Editing an antibody Fv against a MazF-family protein

The target was the transcriptional modulator of MazE/toxin MazF from Hyphomicrobiales.

Target sequence: MKRGDVVIVALPGDYGKARPAVVLQNDRLAGKLDSSVIALLTTFDEGARVLRVAVEPTKENGLAKTSRVMVDKLYSLPRHRMREAIGHLDTETMLNVDRALMMLLALDPLRVNDRSSPSEGDTP

Starting Fv, with VH and VL each numbered sequentially: VH: QVQLVQSGAEVKKPGASVKVSCKASGYTFTDHDMHWVRQAPGQGLEWMGYIDIEIDEAKYAQNFQDRVTMTRDTSISTAYMELSRLRSDDTAVYYCARLPDGKFGSSFAYWGQGTTVTVSS VL: DIVMSQSPSSLSASVGDRVTITCKSSQSLLDDDISKNLLAWYQQKPGKSPKLLIYWASKRASGVPDRFSGSGSGTDFTLTISSLQPEDFATYYCQQSSDGITFGQGTKLEIK

Folding the sequences together gives this model.
């Protein structure tokens, strides 16, 4: 599983009911943790729009209906509560998810990423 | 291969309790919920409830809410269903059941062999 | 809460016949979030545990012969056996998992 994958999950204590979700876990942690962080998807058009990222169905993402990533519905789930990916969200959608998460969690990318000038670069 | 092996037949009097066991093998016991379903003679299937083995949390069908307790012992990979204050209409075959691997939804791919409980005076 | 009604309650048929069994629910079983109908079909022979045939209304479980098929959506569902074999004489149950879990009352399929 990779960040941006659309997966089907079962939440604890929910009859094993299937729910769509998007993987948020950093790919660098793949295979290093017993769990993965996800955000739920819903077809319902409710809640604060800043915390809902709209996703139109495509062949690539595996969704059948217009859905919304609920960035305030985050879960850390063990692998046995997750299925294989049914699709993957595009880069633009994931950037919108990233922006919504930064708002929710009060993250400041300039503060955490402030190092030196990019022109001193080190890109091989 | 997944196997669910249940305890043997029981004969009980009205007012007693019965505790049926379901020993699981062939998979990681804590990775899957366990459901219980019963079937009275000549009747259809009736869902009783389930236990989330990982978190030790059970939910019961309304008809059984005040008489059923579902538990588990992870050290021996065994789930239990206890039904109290037995009545003659509790005479049935009791099954444990589990969902399929990698498929979510409440459809039961694996079933125990059933435990016959007879309640008679 | 969801009532499941099967019809017929019993039927007689011959080897090679095409058989249909219907199941109606009191509420829609379509889950909009996953776009699946939360309906399963089971086969049960006397003295045996139920065997899963169909889930999500139309998906065949592993090892189930392709003569078994499921169809329908919302509140109306059908199990079809396209050409009966001797081993198909059994009782068949539908099951919903949209709100709790309930089963239909069963359909007994007998050899004519």
């Amino acid at each position: 599983m990779k960040r941006g994958d659309v997966v089907i999950v079962a939440l604890p204590g929910d009859y094993g009911k299937a729910r769509p979700a998007v993987v948020l876990q950093n790919d660098r942690l793949a295979g290093k943790l017993d769990s993965s962080v996800i955000a739920l998807l819903t077809t319902f058009d409710e809640g604060a729009r800043v915390l809902r990222v709209a996703v139109e169905p495509t062949k690539e993402n595996g969704l059948a209906k217009t859905s919304r990533v609920m960035v305030d519905k985050l879960y850390s789930l063990p692998r046995h509560r997750m299925r294989e990916a049914i699709g993957h969200l595009d880069t633009e959608t994931m950037l919108n998810v990233d922006r919504a998460l930064m708002m929710l969690l009060a993250l400041d990318p300039l503060r955490v990423n402030d190092r030196s000038s990019p022109s001193e670069g080190d890109t091989p | 291969q997944v196997q669910l092996v249940q305890s043997g037949a029981e004969v009980k009097k009205p007012g007693a309790s019965v505790k049926v066991s379901c020993k699981a093998s062939g998979y990681t016991f804590t990775d899957h919920d366990m459901h219980w379903v019963r079937q009275a003679p000549g009747q259809g299937l009736e869902w009783m409830g389930y236990i989330d083995i990982e978190i030790d949390e059970a939910k019961y069908a309304q008809n059984f809410q005040d008489r059923v307790t579902m538990t588990r012992d992870t050290s021996i990979s065994t789930a239990y269903m206890e039904l109290s204050r037995l009545r003659s209409d509790d005479t049935a075959v009791y099954y444990c059941a589990r969902l399929p691997d990698g498929k979510f939804g409440s459809s039961f791919a694996y079933w125990g062999q059933g435990t016959t409980v007879t309640v008679s005076s | 809460d969801i009532v499941m009604s099967q019809s017929p309650s019993s039927l007689s048929a011959s080897v090679g016949d095409r058989v249909t069994i219907t199941c109606k629910s009191s509420q829609s079983l379509l889950d909009d979030d996953i776009s699946k109908n939360l309906l399963a079909w089971y086969q049960q022979k006397p003295g045996k545990s139920p065997k899963l045939l169909i889930y999500w209304a139309s998906k065949r479980a592993s090892g189930v012969p392709d003569r078994f098929s499921g169809s329908g959506s919302g509140t109306d569902f059908t199990l079809t056996i396209s050409s009966l074999q001797p081993e198909d004489f059994a009782t068949y149950y539908c099951q919903q998992s949209s709100d709790g879990i309930t089963f239909g009352q069963g359909t007994k399929l007998e050899i004519k």

All structures and changes in binding described here were predicted by computation, not measured.

Mutant 1. The edits VH S106->V and VL S98->D, in CDR-H3 and CDR-L3, were expected to enhance affinity. Valine traded a hydrogen bond to the backbone of target Y15 for packing against that residue, while aspartate kept the backbone hydrogen bond to target K17. VH I55 also met target P12, and VH W47 left target Y15. Nonpolar contact may suit this loop tyrosine, though neither edit was tested alone. This mutant became the baseline.

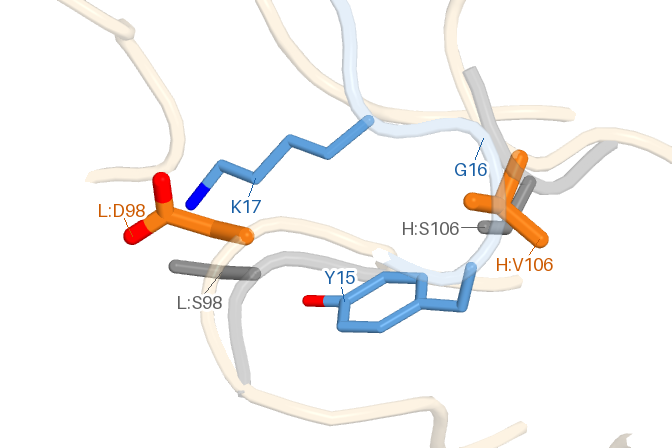
VH S106->V and VL S98->D, with old side chains in gray, new ones in orange, and target Y15, G16 and K17 in blue. Only one of the repeated predictions is pictured each time, with dashes for its possible hydrogen bonds; some don't hold up in repeat predictions, and the text doesn't count them.

Mutant 2. Combining VH D31->N with VH Y50->R was strongly disfavored by the calculation. Asparagine preserved the contacts with target H80, which pointed to arginine as the likelier cause. The CDR-H2 tyrosine had packed against the target loop and hydrogen-bonded to its backbone at G13, D14 and Y15; arginine retained only the bond to G13.

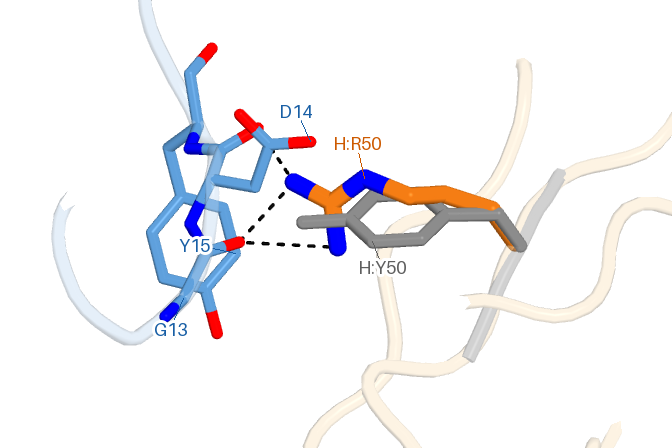
VH Y50->R beside target G13, D14 and Y15, with the old binder laid onto the new pose.

Mutant 3. With VH V106->W and VL D32->Q, the design ranked far lower. No reliable complex emerged, so the new contacts were unknown. Tryptophan may have been too bulky beside target Y15, and glutamine lacked the charge for the former salt bridge to target K65.

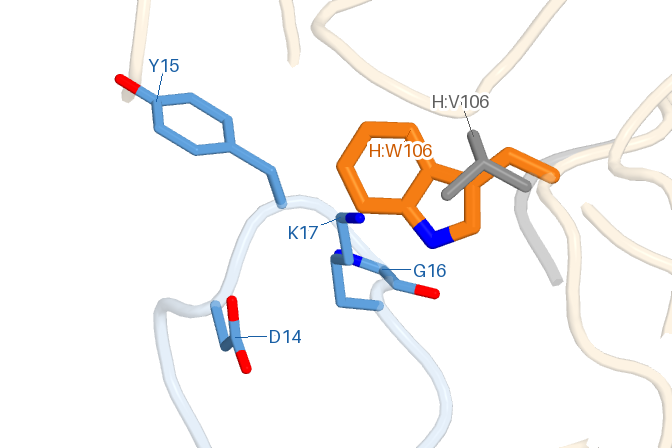
VH V106->W near target D14, Y15, G16 and K17.

Mutant 4. VH D31->Y and VL S35->D were together expected to help. The CDR-H1 tyrosine lay against target H80, although a backbone hydrogen bond was lost, and the CDR-L1 aspartate settled against target A64, which serine had only grazed. VH V106 also reached target G16, and VL S97 gained a backbone hydrogen bond to target Y15. These additions plausibly outweighed the loss, and both edits entered the baseline.

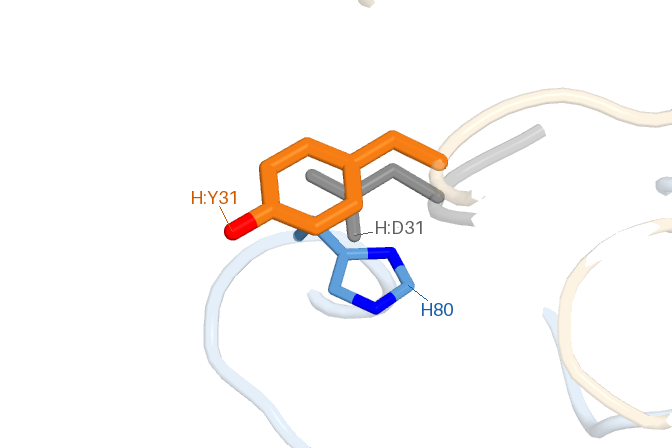
VH D31->Y next to target H80.

Mutant 5. The pair VH D33->S and VL G100->I left predicted affinity essentially unchanged. Both positions, before and after, merely skirted the loop around target Y15. Gains elsewhere, including a salt bridge from VL D31 to target K17, may have offset lost packing between VH F104 and target R83. The baseline was kept.

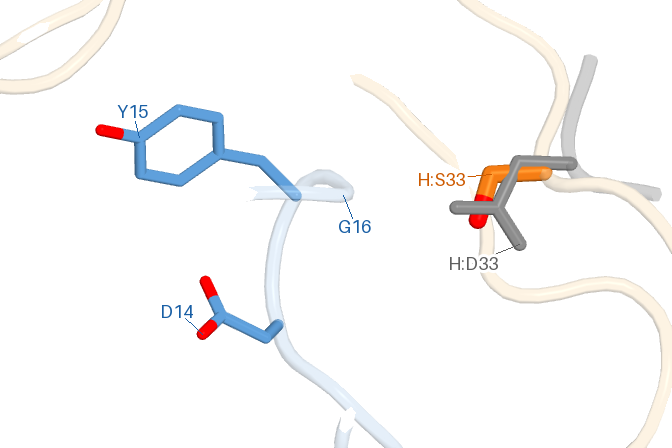
VH D33->S with target D14, Y15 and G16.

Mutant 6. VH E54->N with VH F104->Q was expected to reduce affinity sharply. Glutamate had hydrogen-bonded to target H80 and formed a salt bridge with target R81, while phenylalanine had covered target I8, A18 and R83. Neither amide held a lasting contact. A new bridge from VH D33 to target R81 apparently could not compensate.

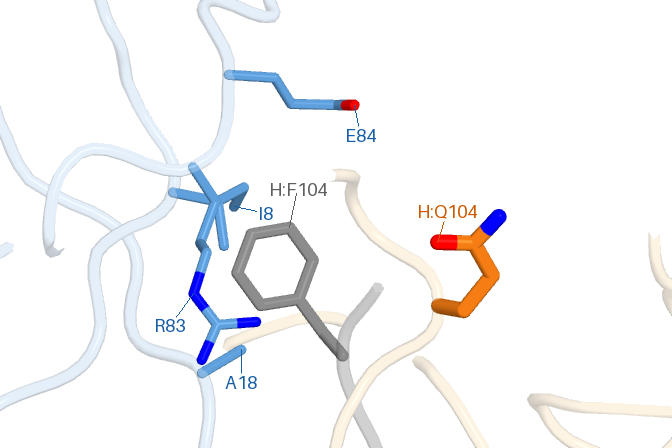
VH F104->Q near target I8, A18, R83 and E84.

Mutant 7. After VH V106->S and VL D33->Y, the mutant ranked far below the baseline. Serine gave up valine's packing against target Y15 and G16. Tyrosine rested on target P20 and T42 but lost aspartate's hydrogen bonds to the side chain and backbone of target T43, suggesting that a compact acceptor suited this site better than a ring.

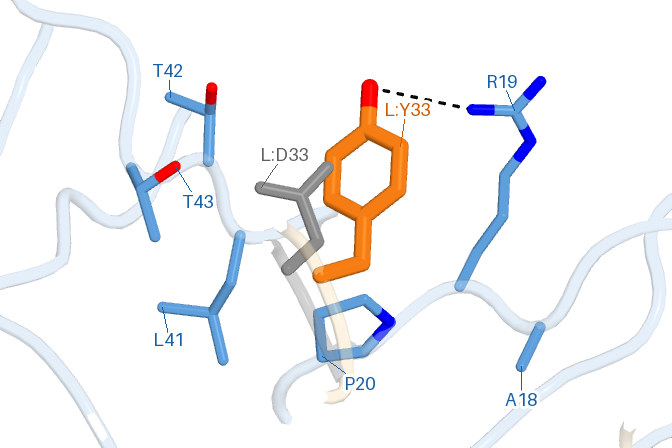
VL D33->Y beside target P20, T42 and T43.

Mutant 8. The edits VH D52->S and VL D99->N were expected to hurt considerably. VH D52 had both hydrogen-bonded to the backbone of target G13 and paired with target R81, and the shorter, neutral serine did neither. This was probably the larger loss, since the VL edit removed only a glancing contact with target Y15.

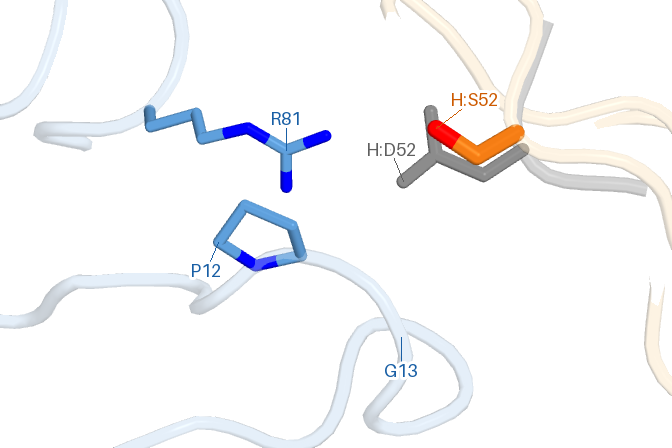
VH D52->S with target P12, G13 and R81.

Mutant 9. VH E54->D, together with the reversion VL D35->S, was disfavored by the calculation. The shorter acid kept the hydrogen bond to target H80 and the bridge to target R81, but serine only brushed target A64. That loosening may have contributed, as may the lost contacts of VH F104 with target R83 and VL S97 with target Y15.

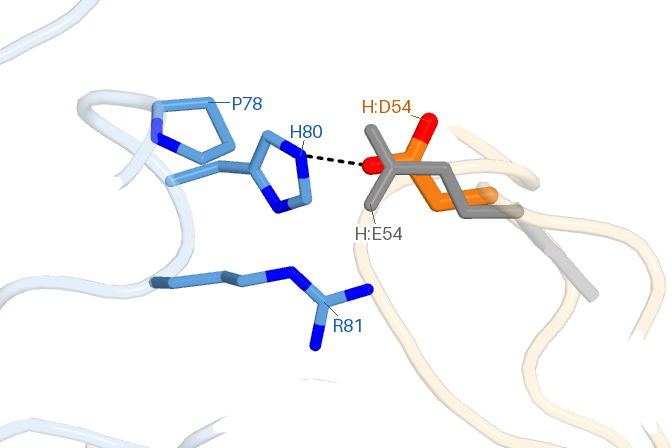
VH E54->D near target P78, H80 and R81.

Mutant 10. A design carrying VH Y31->R and VH D52->G ranked much lower. Its placement on the target was uncertain, leaving only chemical inference. Removing an acid and adding a positive charge would both be ill suited to the patch formed by target H80 and R81.

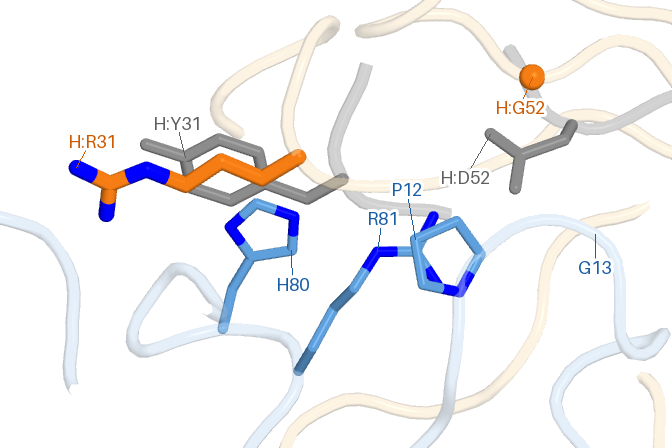
VH Y31->R and VH D52->G with target P12, G13, H80 and R81.

Mutant 11. VL D32->Y and VL I101->Q were expected to reduce affinity greatly. No dependable binding arrangement was found to explain why. As in mutant 3, an acid that had paired with target K65 was removed, suggesting that this charge mattered, although each mutant also altered a residue near target Y15.

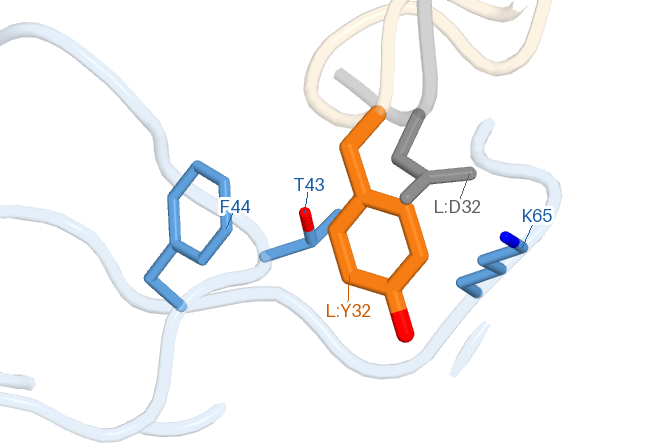
VL D32->Y near target T43, F44 and K65.

Mutant 12. The adjacent CDR-H3 edits VH K103->T and VH F104->E were favored by the calculation. Lysine had scarcely reached target R83, whereas threonine nestled against target I8, R83 and E84 and hydrogen-bonded to the last. Glutamate made no persistent contact. Threonine thus appeared to take over much of phenylalanine's role, and removing a positive charge near target R83 may also have helped. Both edits joined the baseline.

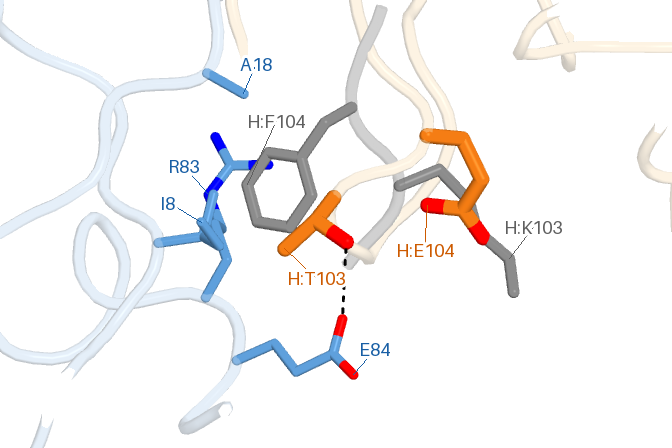
VH K103->T and VH F104->E beside target I8, A18, R83 and E84.

Mutant 13. Introducing VH I55->F and VH G102->Q was expected to hurt. Phenylalanine contacted target P12 just as isoleucine had. Glutamine, however, lost glycine's backbone hydrogen bond to target R83, and VH T103 lost its bond to target E84. Glycine's flexibility may have allowed the loop shape that supported both.

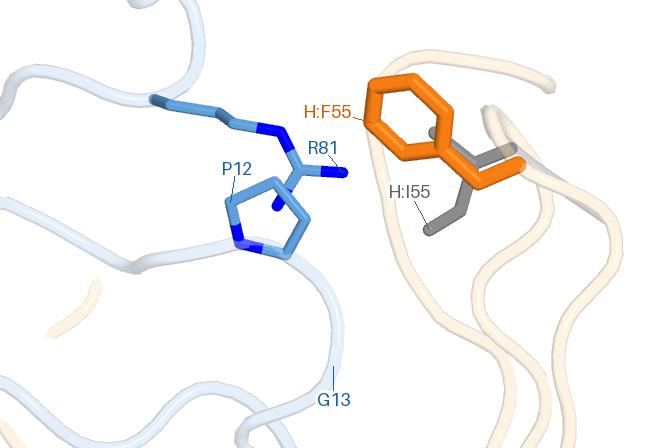
VH I55->F with target P12, G13 and R81.

Mutant 14. The combination of VH E54->H and VL D35->W was heavily disfavored by the calculation. The complex could not be modelled with confidence. In the baseline, these acids formed salt bridges with target R81 and K65, respectively, so replacing them with rings probably weakened charge pairing on both chains.

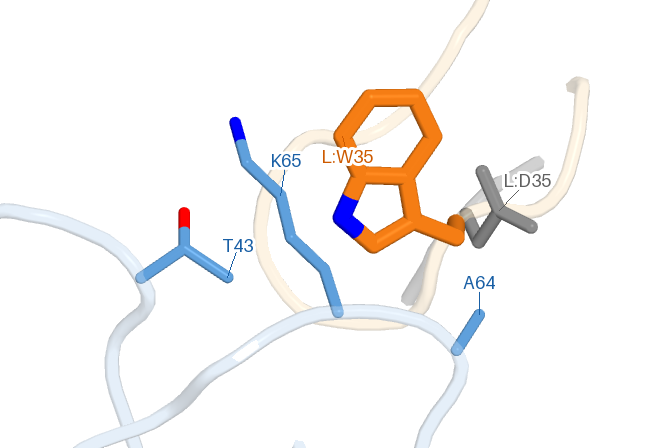
VL D35->W near target T43, A64 and K65.

Mutant 15. With VH T103->S and VH V106->S, the design ranked lower. VH S103 still touched target I8 and hydrogen-bonded to target E84, but no longer packed against target R83 or E84. VH S106 exchanged packing for a hydrogen bond to the backbone of target Y15. Polar contacts seemingly did not make up for the missing methyl groups.

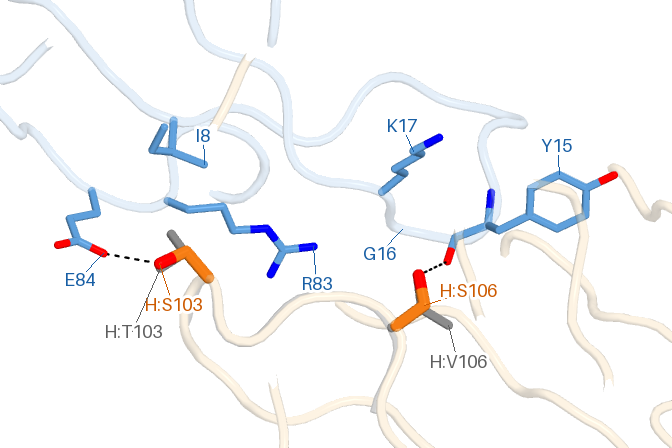
VH T103->S and VH V106->S with target I8, Y15, G16, R83 and E84.

Mutant 16. VH T103->L paired with VH V106->S was expected to reduce affinity. Leucine spread across target I8, V9, A10, A18 and R83 but could not hydrogen-bond to target E84. Serine again lost valine's packing, so the shared VH V106->S edit might account for both this result and the previous one.

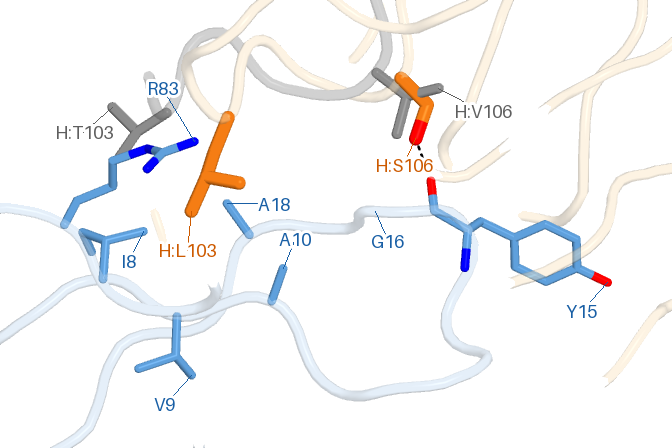
VH T103->L and VH V106->S with target I8, V9, A10, Y15, A18 and R83.

Mutant 12 was the best design overall and ranked far higher than the start, with a moderately confident predicted interface. It carried VH D31->Y, K103->T, F104->E and S106->V, plus VL S35->D and S98->D.

Final sequence: VH: QVQLVQSGAEVKKPGASVKVSCKASGYTFTYHDMHWVRQAPGQGLEWMGYIDIEIDEAKYAQNFQDRVTMTRDTSISTAYMELSRLRSDDTAVYYCARLPDGTEGVSFAYWGQGTTVTVSS VL: DIVMSQSPSSLSASVGDRVTITCKSSQSLLDDDIDKNLLAWYQQKPGKSPKLLIYWASKRASGVPDRFSGSGSGTDFTLTISSLQPEDFATYYCQQSDDGITFGQGTKLEIK

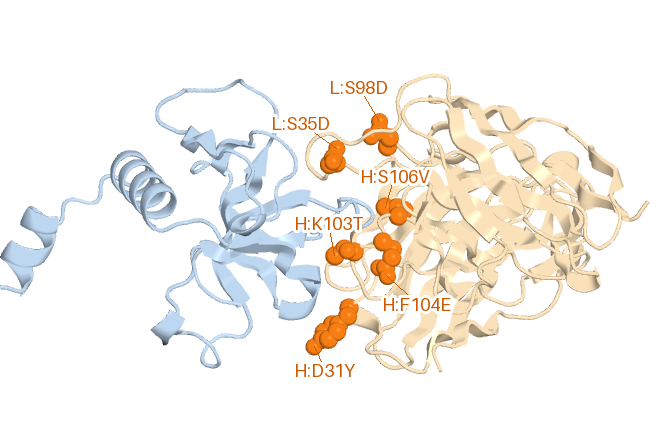
The whole final complex, with the target in pale blue, the binder in pale orange and side chains that differ from the start as orange spheres.

The predictions favored acids facing the target's basic side chains: VH D52 and E54 at target R81, and VL D32 and D35 at target K65. They also favored an aromatic VH Y31 against target H80, a small acceptor at VL D33 for target T43, and nonpolar VL I34 against target A18 to P20. The target loop from G13 to K17 was best served by the ring and hydroxyl of VH Y50, a compact nonpolar VH V106, and backbone hydrogen bonds from CDR-L3. Near target I8, R83 and E84, the preferred pairing was flexible VH G102 with small, branched, polar VH T103.

Because edits came in pairs, these individual preferences remained inferences. The calculation argued against neutralizing the contacting acids, placing arginine at VH 31 or 50, replacing VH G102, or exchanging VH V106 for serine or tryptophan.